The target is subunit 5 of the actin-related protein 2/3 complex, from a basidiomycete fungus. This complex starts new branches on actin filaments.

Target sequence: MDNFRKIDIDQYDEDAITNEELVEPYPKSAEDALVEAKAKSTEVRTLIGRGDTAGALSLVLSDYPYGPEVEDAKHVTLQSLLEIVNSTKSSDISNAVKSISIDQRDALMKYLYKGLELGGEREGINCAVLLGWHERLTEVAGTGCIVRVLSDRRRV

The binding site is a largely helical surface edged by loops, where acidic and basic side chains mix with a few hydrophobic ones. The binder is a nanobody of 125 residues, with the usual binding loops CDR1, CDR2 and CDR3.

Starting nanobody: QVQLVESGGGSVQAGGSLRLSCAASGYTNDILIMGWFRQAPGKEREGVAALIRVSGRTYYADSVKGRFTVSLDNAKNTVYLQMNSLKPEDTALYYCAATRRFNPRYVFKPTYYYWGQGTQVTVSA

Here is the predicted structure of the unmutated complex.
């Protein structure tokens, strides 16, 4: 059963493959991505206002912008995500995470790491809140989620 | 990977009512907007009504406002179009559509990713 480790050999680590070659380009123009991110932000605030954390997460984490071509849309999307996590009571986190898909849990974890990265640089990011979400998400999704996120080249 | 099946079409006299249903199956978690379109013989396909799935926010073409109501049953993955006060100009093949793009300003553009086969509505004078 250990032959699977030998399959992780050098042919999959070829130096000729770059991040751009390994990642499908984000399929929208920067203008379209920004318009959609702003529309989602408006709807997210509505969902937050009525306590629908799972709906807000599902919206933001579906078809999210990634890669270097859509920086403005990425910033708007991250802000929406932060508004959701900051407005959610700690007792509601586990249910919200259970109510979103496996792919959305991976996307959420990616955003939590992005927020923690920026928390050393920006005012207005509450790293304690982000760490609480990280703990609850890891309990639900398992550590395999973390491994997938760390190897995911679609940068948010 | 998402299939849409419409039902409930038929013939009615002007002033009558019909209720269309669209059952969605498959991987529906990524669907953000569902809509109804119609196409009369010799005309372009036009948007009629749309609904944002997670919030329930609705949109209507001016020609149907106050007469048509779109709604969603999330438990059944089914969207409905209640059509009241029908007019002969409502005669068309009605399509259900779904998309994972979130562009509410363009909900009536026929760029949705998933389409049903359509159900005929005929309104006689």
């Amino acid at each position: 059963m250990d032959n699977f480790r030998k399959i992780d050999i050098d042919q999959y680590d070829e130096d000729a493959i770059t991040n751009e070659e390994l990642v499908e380009p984000y399929p929208k123009s920067a203008e379209d991505a920004l318009v959609e991110a702003k529309a989602k932000s408006t709807e997210v605030r509505t969902l937050i206002g009525r306590g629908d954390t799972a709906g807000a997460l599902s919206l933001v984490l579906s078809d999210y912008p990634y890669g270097p071509e859509v920086e403005d849309a990425k910033h708007v999307t991250l802000q929406s995500l932060l508004e959701i996590v900051n407005s959610t009571k700690s007792s509601d986190i586990s249910n919200a995470v259970k109510s979103i898909s496996i792919d959305q849990r991976d996307a959420l974890m990616k955003y939590l790491y992005k927020g923690l990265e920026l928390g050393g640089e920006r005012e207005g990011i509450n790293c304690a809140v982000l760490l609480g979400w990280h703990e609850r998400l890891t309990e639900v999704a398992g550590t395999g989620c973390i491994v997938r996120v760390l190897s995911d080249r679609r940068r948010v | 990977q998402v299939q849409l099946v419409e039902s409930g079409g038929g013939s009615v006299q002007a002033g009558g009512s019909l209720r269309l249903s669209c059952a969605a199956s498959g991987y529906t978690n990524d669907i953000l907007i569902m809509g109804w379109f119609r196409q009369a013989p010799g005309k372009e396909r036009e948007g009629v009504a749309a609904l944002i799935r997670v919030s329930g926010r609705t949109y209507y073409a001016d020609s149907v406002k106050g007469r048509f109501t779109v709604s969603l049953d999330n438990a059944k993955n089914t969207v409905y179009l209640q059509m009241n006060s029908l007019k002969p100009e409502d005669t068309a093949l009605y399509y259900c559509a779904a998309t994972r793009r979130f562009n509410p300003r363009y909900v009536f553009k026929p760029t949705y990713y998933y389409w049903g086969q359509g159900t005929q509505v005929t309104v006689s004078a």

All structures and binding effects described here come from computation, and none has been measured. Residues are numbered sequentially along each chain, not by an antibody scheme. Every substitution is in the nanobody, and each variant is built from and compared with the working design, the best one up to that point.

## Variant 1: R57→P

R57→P, in CDR2, is predicted to impair binding severely. The arginine forms a salt bridge with target E43 and a hydrogen bond with target T46. Proline can do neither and also constrains the backbone, so lost contacts and a changed loop shape could both explain why the model finds no reliable placement for the nanobody.

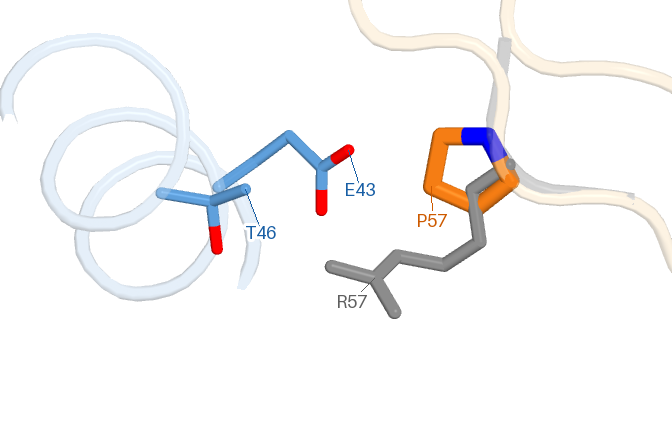
R57→P is laid onto the earlier pose, with the old side chain in gray, the new one in orange, and target E43 and T46 in blue. Only one of the repeated predictions is pictured each time, with dashes for its possible hydrogen bonds; the text follows the consensus of the predictions, so the two can differ.

## Variant 2: I52→K/S55→W

The CDR2 pair I52→K/S55→W is expected to hurt badly. In the working design, I52 just grazes target E43, while S55 rests against E43, hydrogen-bonds to it and has a backbone hydrogen bond with target R50. The variant has no convincing bound structure. Lysine might seem a good partner for glutamate, but either new side chain could crowd this spot, and their effects cannot be separated here.

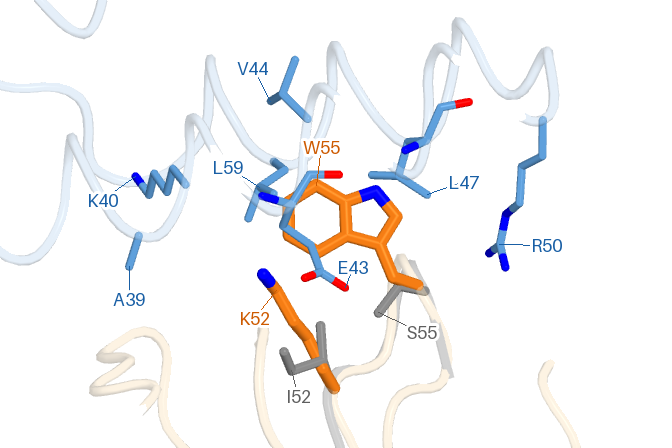
I52→K/S55→W is overlaid on the earlier pose, near target residues including E43, L47 and R50.

## Variant 3: S55→Y

With S55→Y alone, the nanobody is far less likely to bind, by the model. Tyrosine keeps a hydroxyl but holds it at the far end of a ring, and no dependable complex emerges. The space beside target E43 and R50 probably suits the short reach of serine.

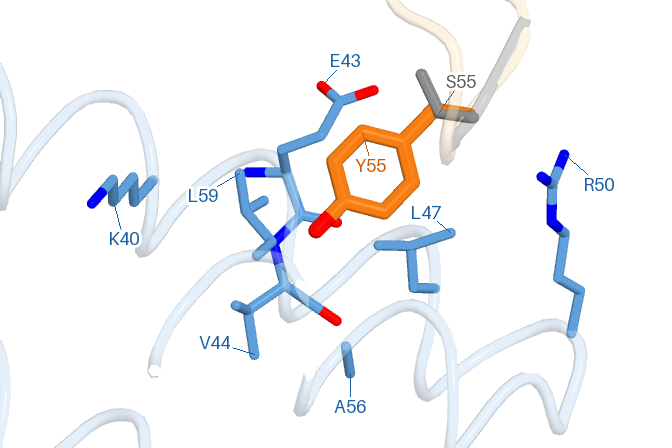
S55→Y is placed on the earlier pose, with target E43, L47 and R50 among its neighbours.

## Variant 4: I52→V/F102→L

Combining I52→V/F102→L, in CDR2 and CDR3, is predicted to impair binding. F102 lies against target A39, K40, E43 and L59, whereas leucine reaches only A39 and K40. Valine sits more firmly against E43 than isoleucine does.

Other contacts shift too: nanobody R105 gains a salt bridge with target E31, for example, while nanobody L32 leaves target S62. Reduced coverage at position 102 is a plausible cause of the decline, though the valine may share the blame.

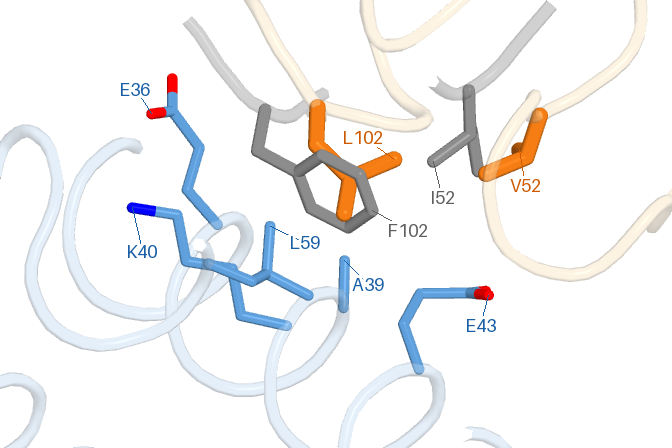
I52→V/F102→L is shown with target E36, A39, K40, E43 and L59.

## Variant 5: R57→Y

R57→Y is expected to hurt a great deal. Tyrosine could in principle donate a hydrogen bond to target E43 or T46, but it has no positive charge to sustain the salt bridge. The model cannot place this variant with confidence.

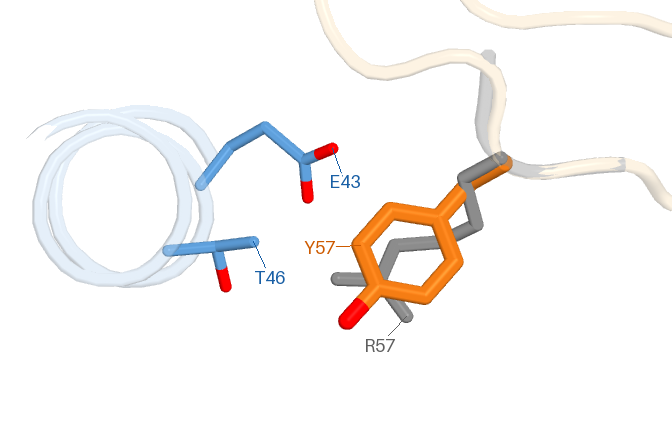
R57→Y is superimposed on the earlier pose beside target E43 and T46.

## Variant 6: R57→M

By the model, R57→M makes the nanobody much less likely to bind. Methionine is long and flexible like arginine, yet it too gives no trustworthy complex. Together with proline and tyrosine, it suggests that what matters is the charged, hydrogen-bonding tip facing target E43. The starting nanobody remains the working design.

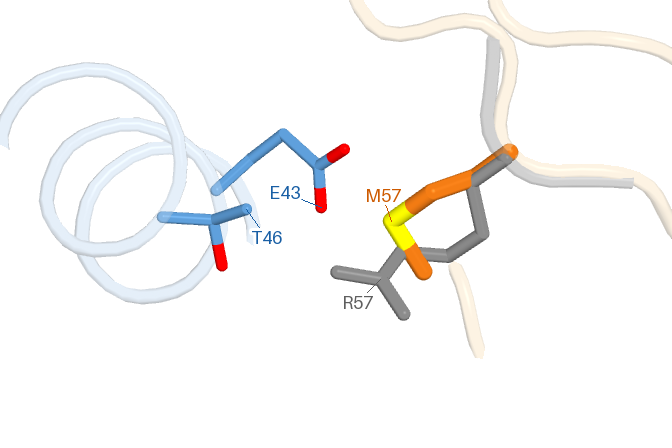
R57→M appears on the earlier pose with target E43 and T46.

## Variant 7: R105→A

R105→A, in CDR3, is predicted to improve binding, and it is carried forward. Neither the arginine in the working design nor the new alanine touches the target consistently, so direct contacts do not explain the gain. An effect on the loop's shape is possible.

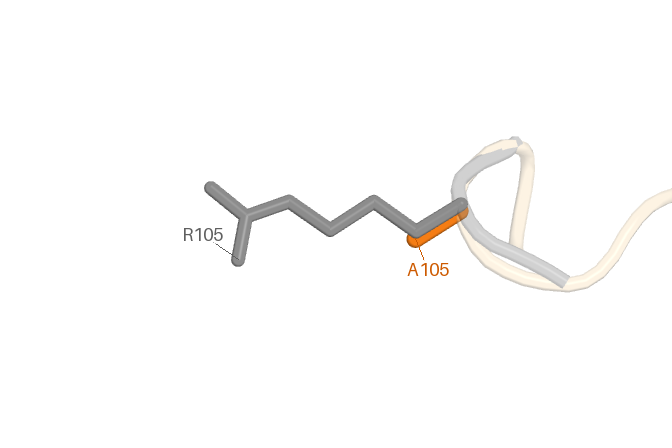
R105→A is shown with the old binder laid onto the new pose and no target residue near enough to draw.

## Variant 8: Y106→L

Next door in CDR3, Y106→L is expected to help. An aromatic ring gives way to a smaller aliphatic side chain, and neither has a lasting contact with the target. The interface again offers no explanation. The working design now carries R105→A/Y106→L.

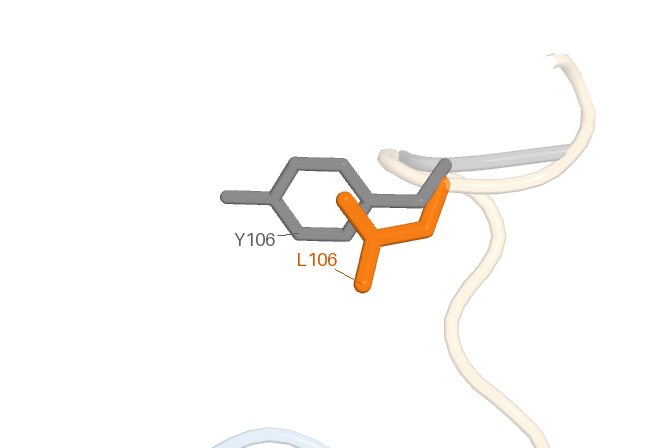
Y106→L is seen close up, with no target residue within drawing range.

## Variant 9: I52→H

I52→H is predicted to impair binding sharply. Although the isoleucine only brushes target E43, histidine leaves the model without a credible complex. A rigid, polar ring may fit poorly among the CDR2 residues around that glutamate. A light contact does not guarantee that a position is free to change.

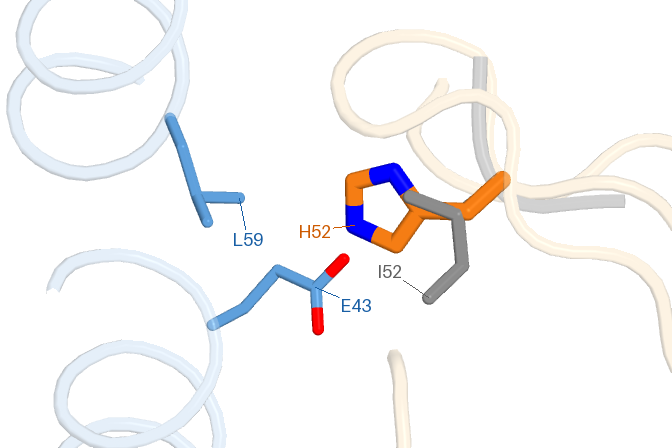
I52→H is set onto the earlier pose near target E43 and L59.

## Variant 10: F102→E/N103→V

The CDR3 variant F102→E/N103→V is far less likely to bind, by the model. F102 covers target A39, K40, E43 and L59, while N103 by now only skims target V35 and E36. No reliable bound arrangement remains. Putting a negative charge near target E36 and E43 in place of a hydrophobic ring looks costly, but a contribution from the valine cannot be excluded.

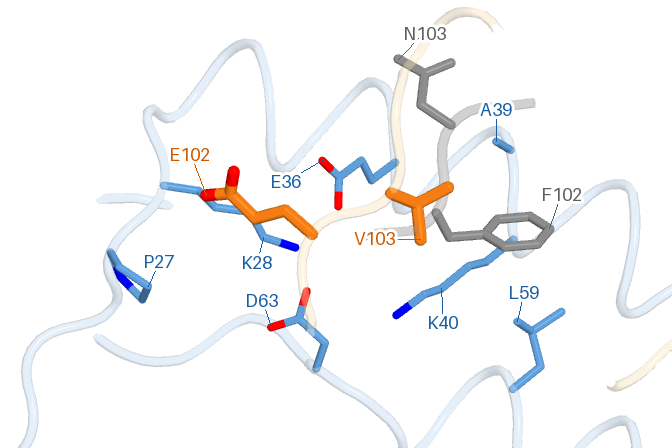
F102→E/N103→V is laid onto the earlier pose, with target residues including E36, A39, K40 and L59.

## Variant 11: L32→N/P110→L

L32→N/P110→L, in CDR1 and CDR3, is predicted to improve binding. Leucine 32 rests against target L59 and S62. Asparagine keeps the L59 contact and hydrogen-bonds to S62, a sensible match for a spot that is part hydrophobic and part polar. At position 110, proline has no stable target contact and leucine lightly touches target E36.

Elsewhere, nanobody N29 picks up contacts with target S101 and Q104, and nanobody R53 gains a hydrogen bond to target S58. Nanobody S55 loses its packing against target E43, and R57 its hydrogen bond to target T46. Neither substitution can be credited alone, and both join the working design.

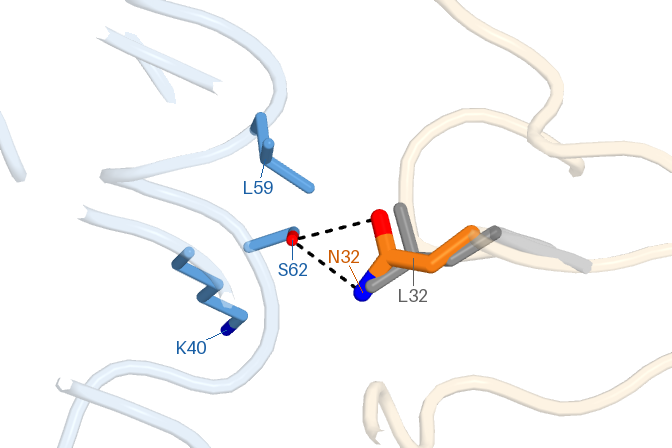
L32→N is shown with target K40, L59 and S62.

## Variant 12: F102→Y/L110→Y

Introducing tyrosines with F102→Y/L110→Y is expected to hurt severely. Y102 keeps the ring's packing and adds a hydrogen bond to target E43, but lacks the backbone hydrogen bond that F102 now makes with target E36. Y110 has no persistent target contact.

Despite some new packing elsewhere, CDR2 loses hydrogen bonds from R53 to target S58, V54 to target R50, and S55 to target E43. The Y102 hydroxyl may compete with S55 for E43, although Y110 could also matter.

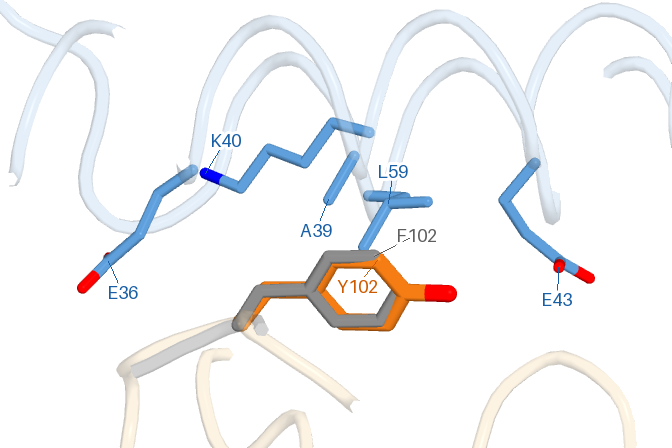
F102→Y is shown among target E36, A39, K40, E43 and L59.

## Variant 13: N32→D/R53→H

With N32→D/R53→H, in CDR1 and CDR2, the model makes binding much less likely. Nanobody N32 and R53 hydrogen-bond to target S62 and S58, respectively, and the variant has no well-defined position on the target. Both substitutions shift the charge in the negative direction near target D63, and histidine also has a shorter reach than arginine. Either could be responsible.

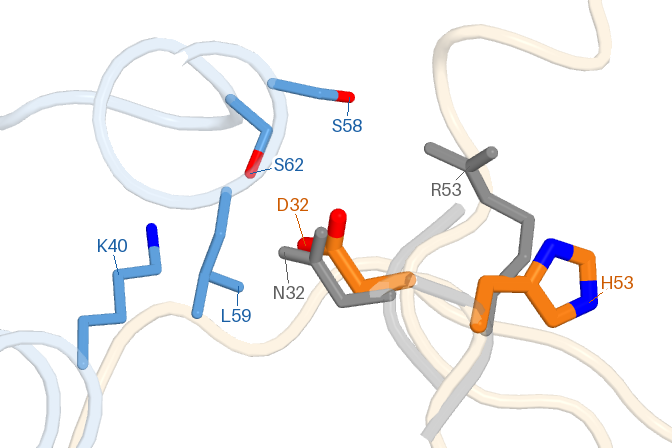
N32→D/R53→H is overlaid on the earlier pose with target K40, S58, L59 and S62.

## Variant 14: F102→H

F102→H on its own is predicted to impair binding greatly. Histidine is aromatic, but smaller and more polar than phenylalanine, and it yields no convincing complex. The surface formed by target A39, L59 and the carbon chains of K40 and E43 appears to prefer a nonpolar ring.

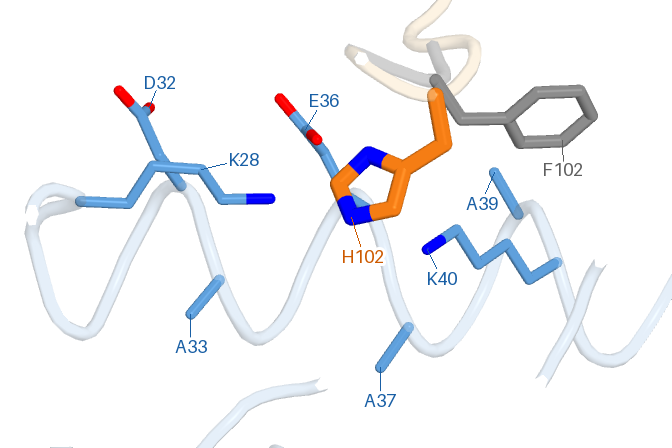
F102→H is placed on the earlier pose, with target residues including E36, A39 and K40.

## Variant 15: R101→T

In CDR3, R101→T is expected to hurt. The arginine forms salt bridges with target D32 and E36, while lying close to the like charge of target K28. Threonine makes only glancing contact with K28 and E36, and the hydrogen bonds from nanobody N29 and R53 also disappear. Pairing with the acidic residues seems to outweigh any repulsion from the lysine.

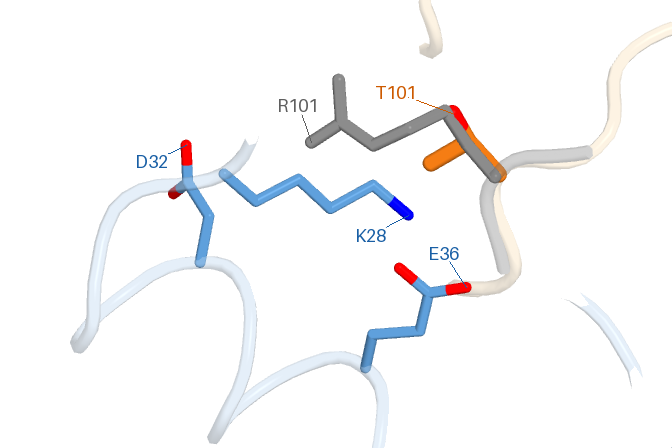
R101→T is shown with target K28, D32 and E36.

## Variant 16: R100→N

The neighbouring substitution R100→N is predicted to leave binding about the same. Arginine lies against target D63 and forms a salt bridge with it, whereas asparagine keeps only the packing. This ion pair apparently adds little, perhaps because water competes for it. The working design retains R100.

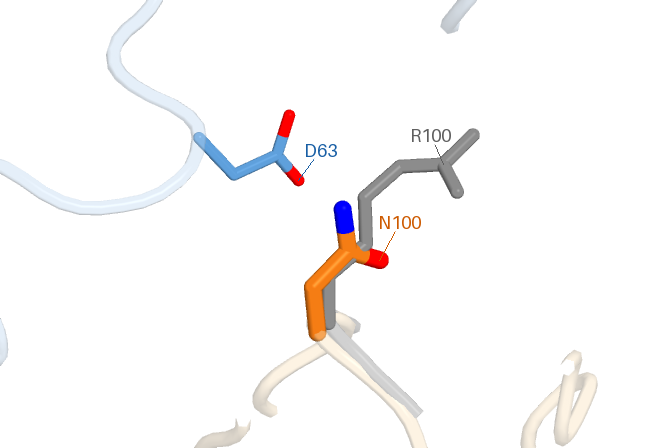
R100→N is shown beside target D63.

## Variant 17: S55→D

S55→D leaves the nanobody far less likely to bind, by the model, and no dependable complex is found. Serine can donate a hydrogen bond to target E43, while aspartate would confront it with another negative charge. Considered alongside tyrosine, this suggests that the position needs a side chain both small and uncharged.

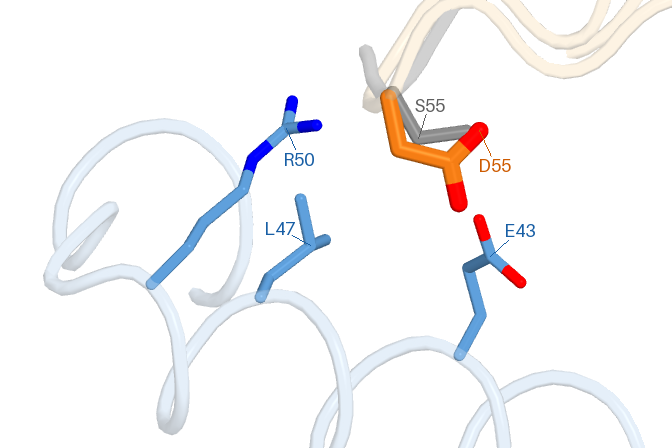
S55→D is superimposed on the earlier pose near target E43, L47 and R50.

## Variant 18: F102→M

F102→M is expected to hurt badly. Methionine touches the same target residues as phenylalanine and keeps the backbone hydrogen bond to target E36, so its own contacts do not explain the drop. Elsewhere, nanobody N29 and V54 lose their backbone hydrogen bonds to target Q104 and R50, and R101 no longer rests against target K28. A flat, rigid ring may seat the whole nanobody better than a flexible chain.

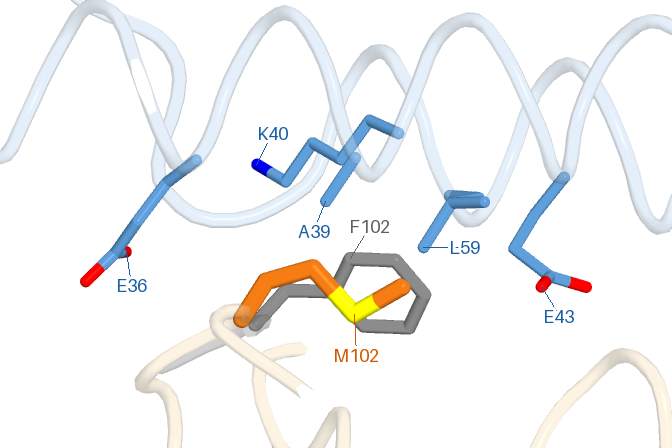
F102→M is shown with target E36, A39, K40, E43 and L59.

## The resulting design

The best design is variant 11, which carries L32→N/R105→A/Y106→L/P110→L. It is far more likely to bind than the starting nanobody, by the model, and its interface is predicted with confidence.

Final sequence: QVQLVESGGGSVQAGGSLRLSCAASGYTNDINIMGWFRQAPGKEREGVAALIRVSGRTYYADSVKGRFTVSLDNAKNTVYLQMNSLKPEDTALYYCAATRRFNPALVFKLTYYYWGQGTQVTVSA

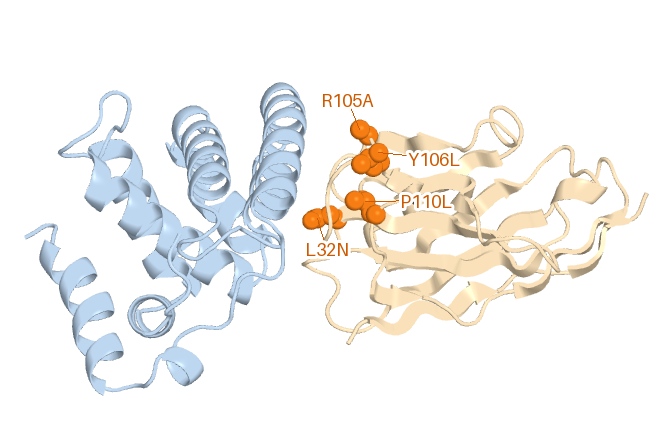
The whole final complex has the target in pale blue and the binder in pale orange, with side chains that differ from the start as orange spheres.

## What this target wants from a binder

The predictions favor an interface centred on target E43 and L59. On the nanobody, that means a small, neutral hydrogen-bond donor at S55, a positive charge at R57, and a nonpolar aromatic ring at F102. Nanobody R101 extends the interface by pairing with target D32 and E36, and isoleucine remains the preferred residue at nanobody position 52. The charge of R100 appears dispensable.

Around this core, the favored design has nanobody N32 and R53 hydrogen-bonding to target S62 and S58, though neither position is changed in isolation and N32 arrives together with L110. Alanine at 105 and leucine at 106 are each expected to help without steady target contact, so the rest of CDR3 deserves attention too.

The predictions argue against bulk or negative charge at nanobody position 55, histidine at 52, and removing the arginine at 57 or 101. They also favor keeping F102, since every variant that replaces it fares worse, even when the new side chain touches the same target residues.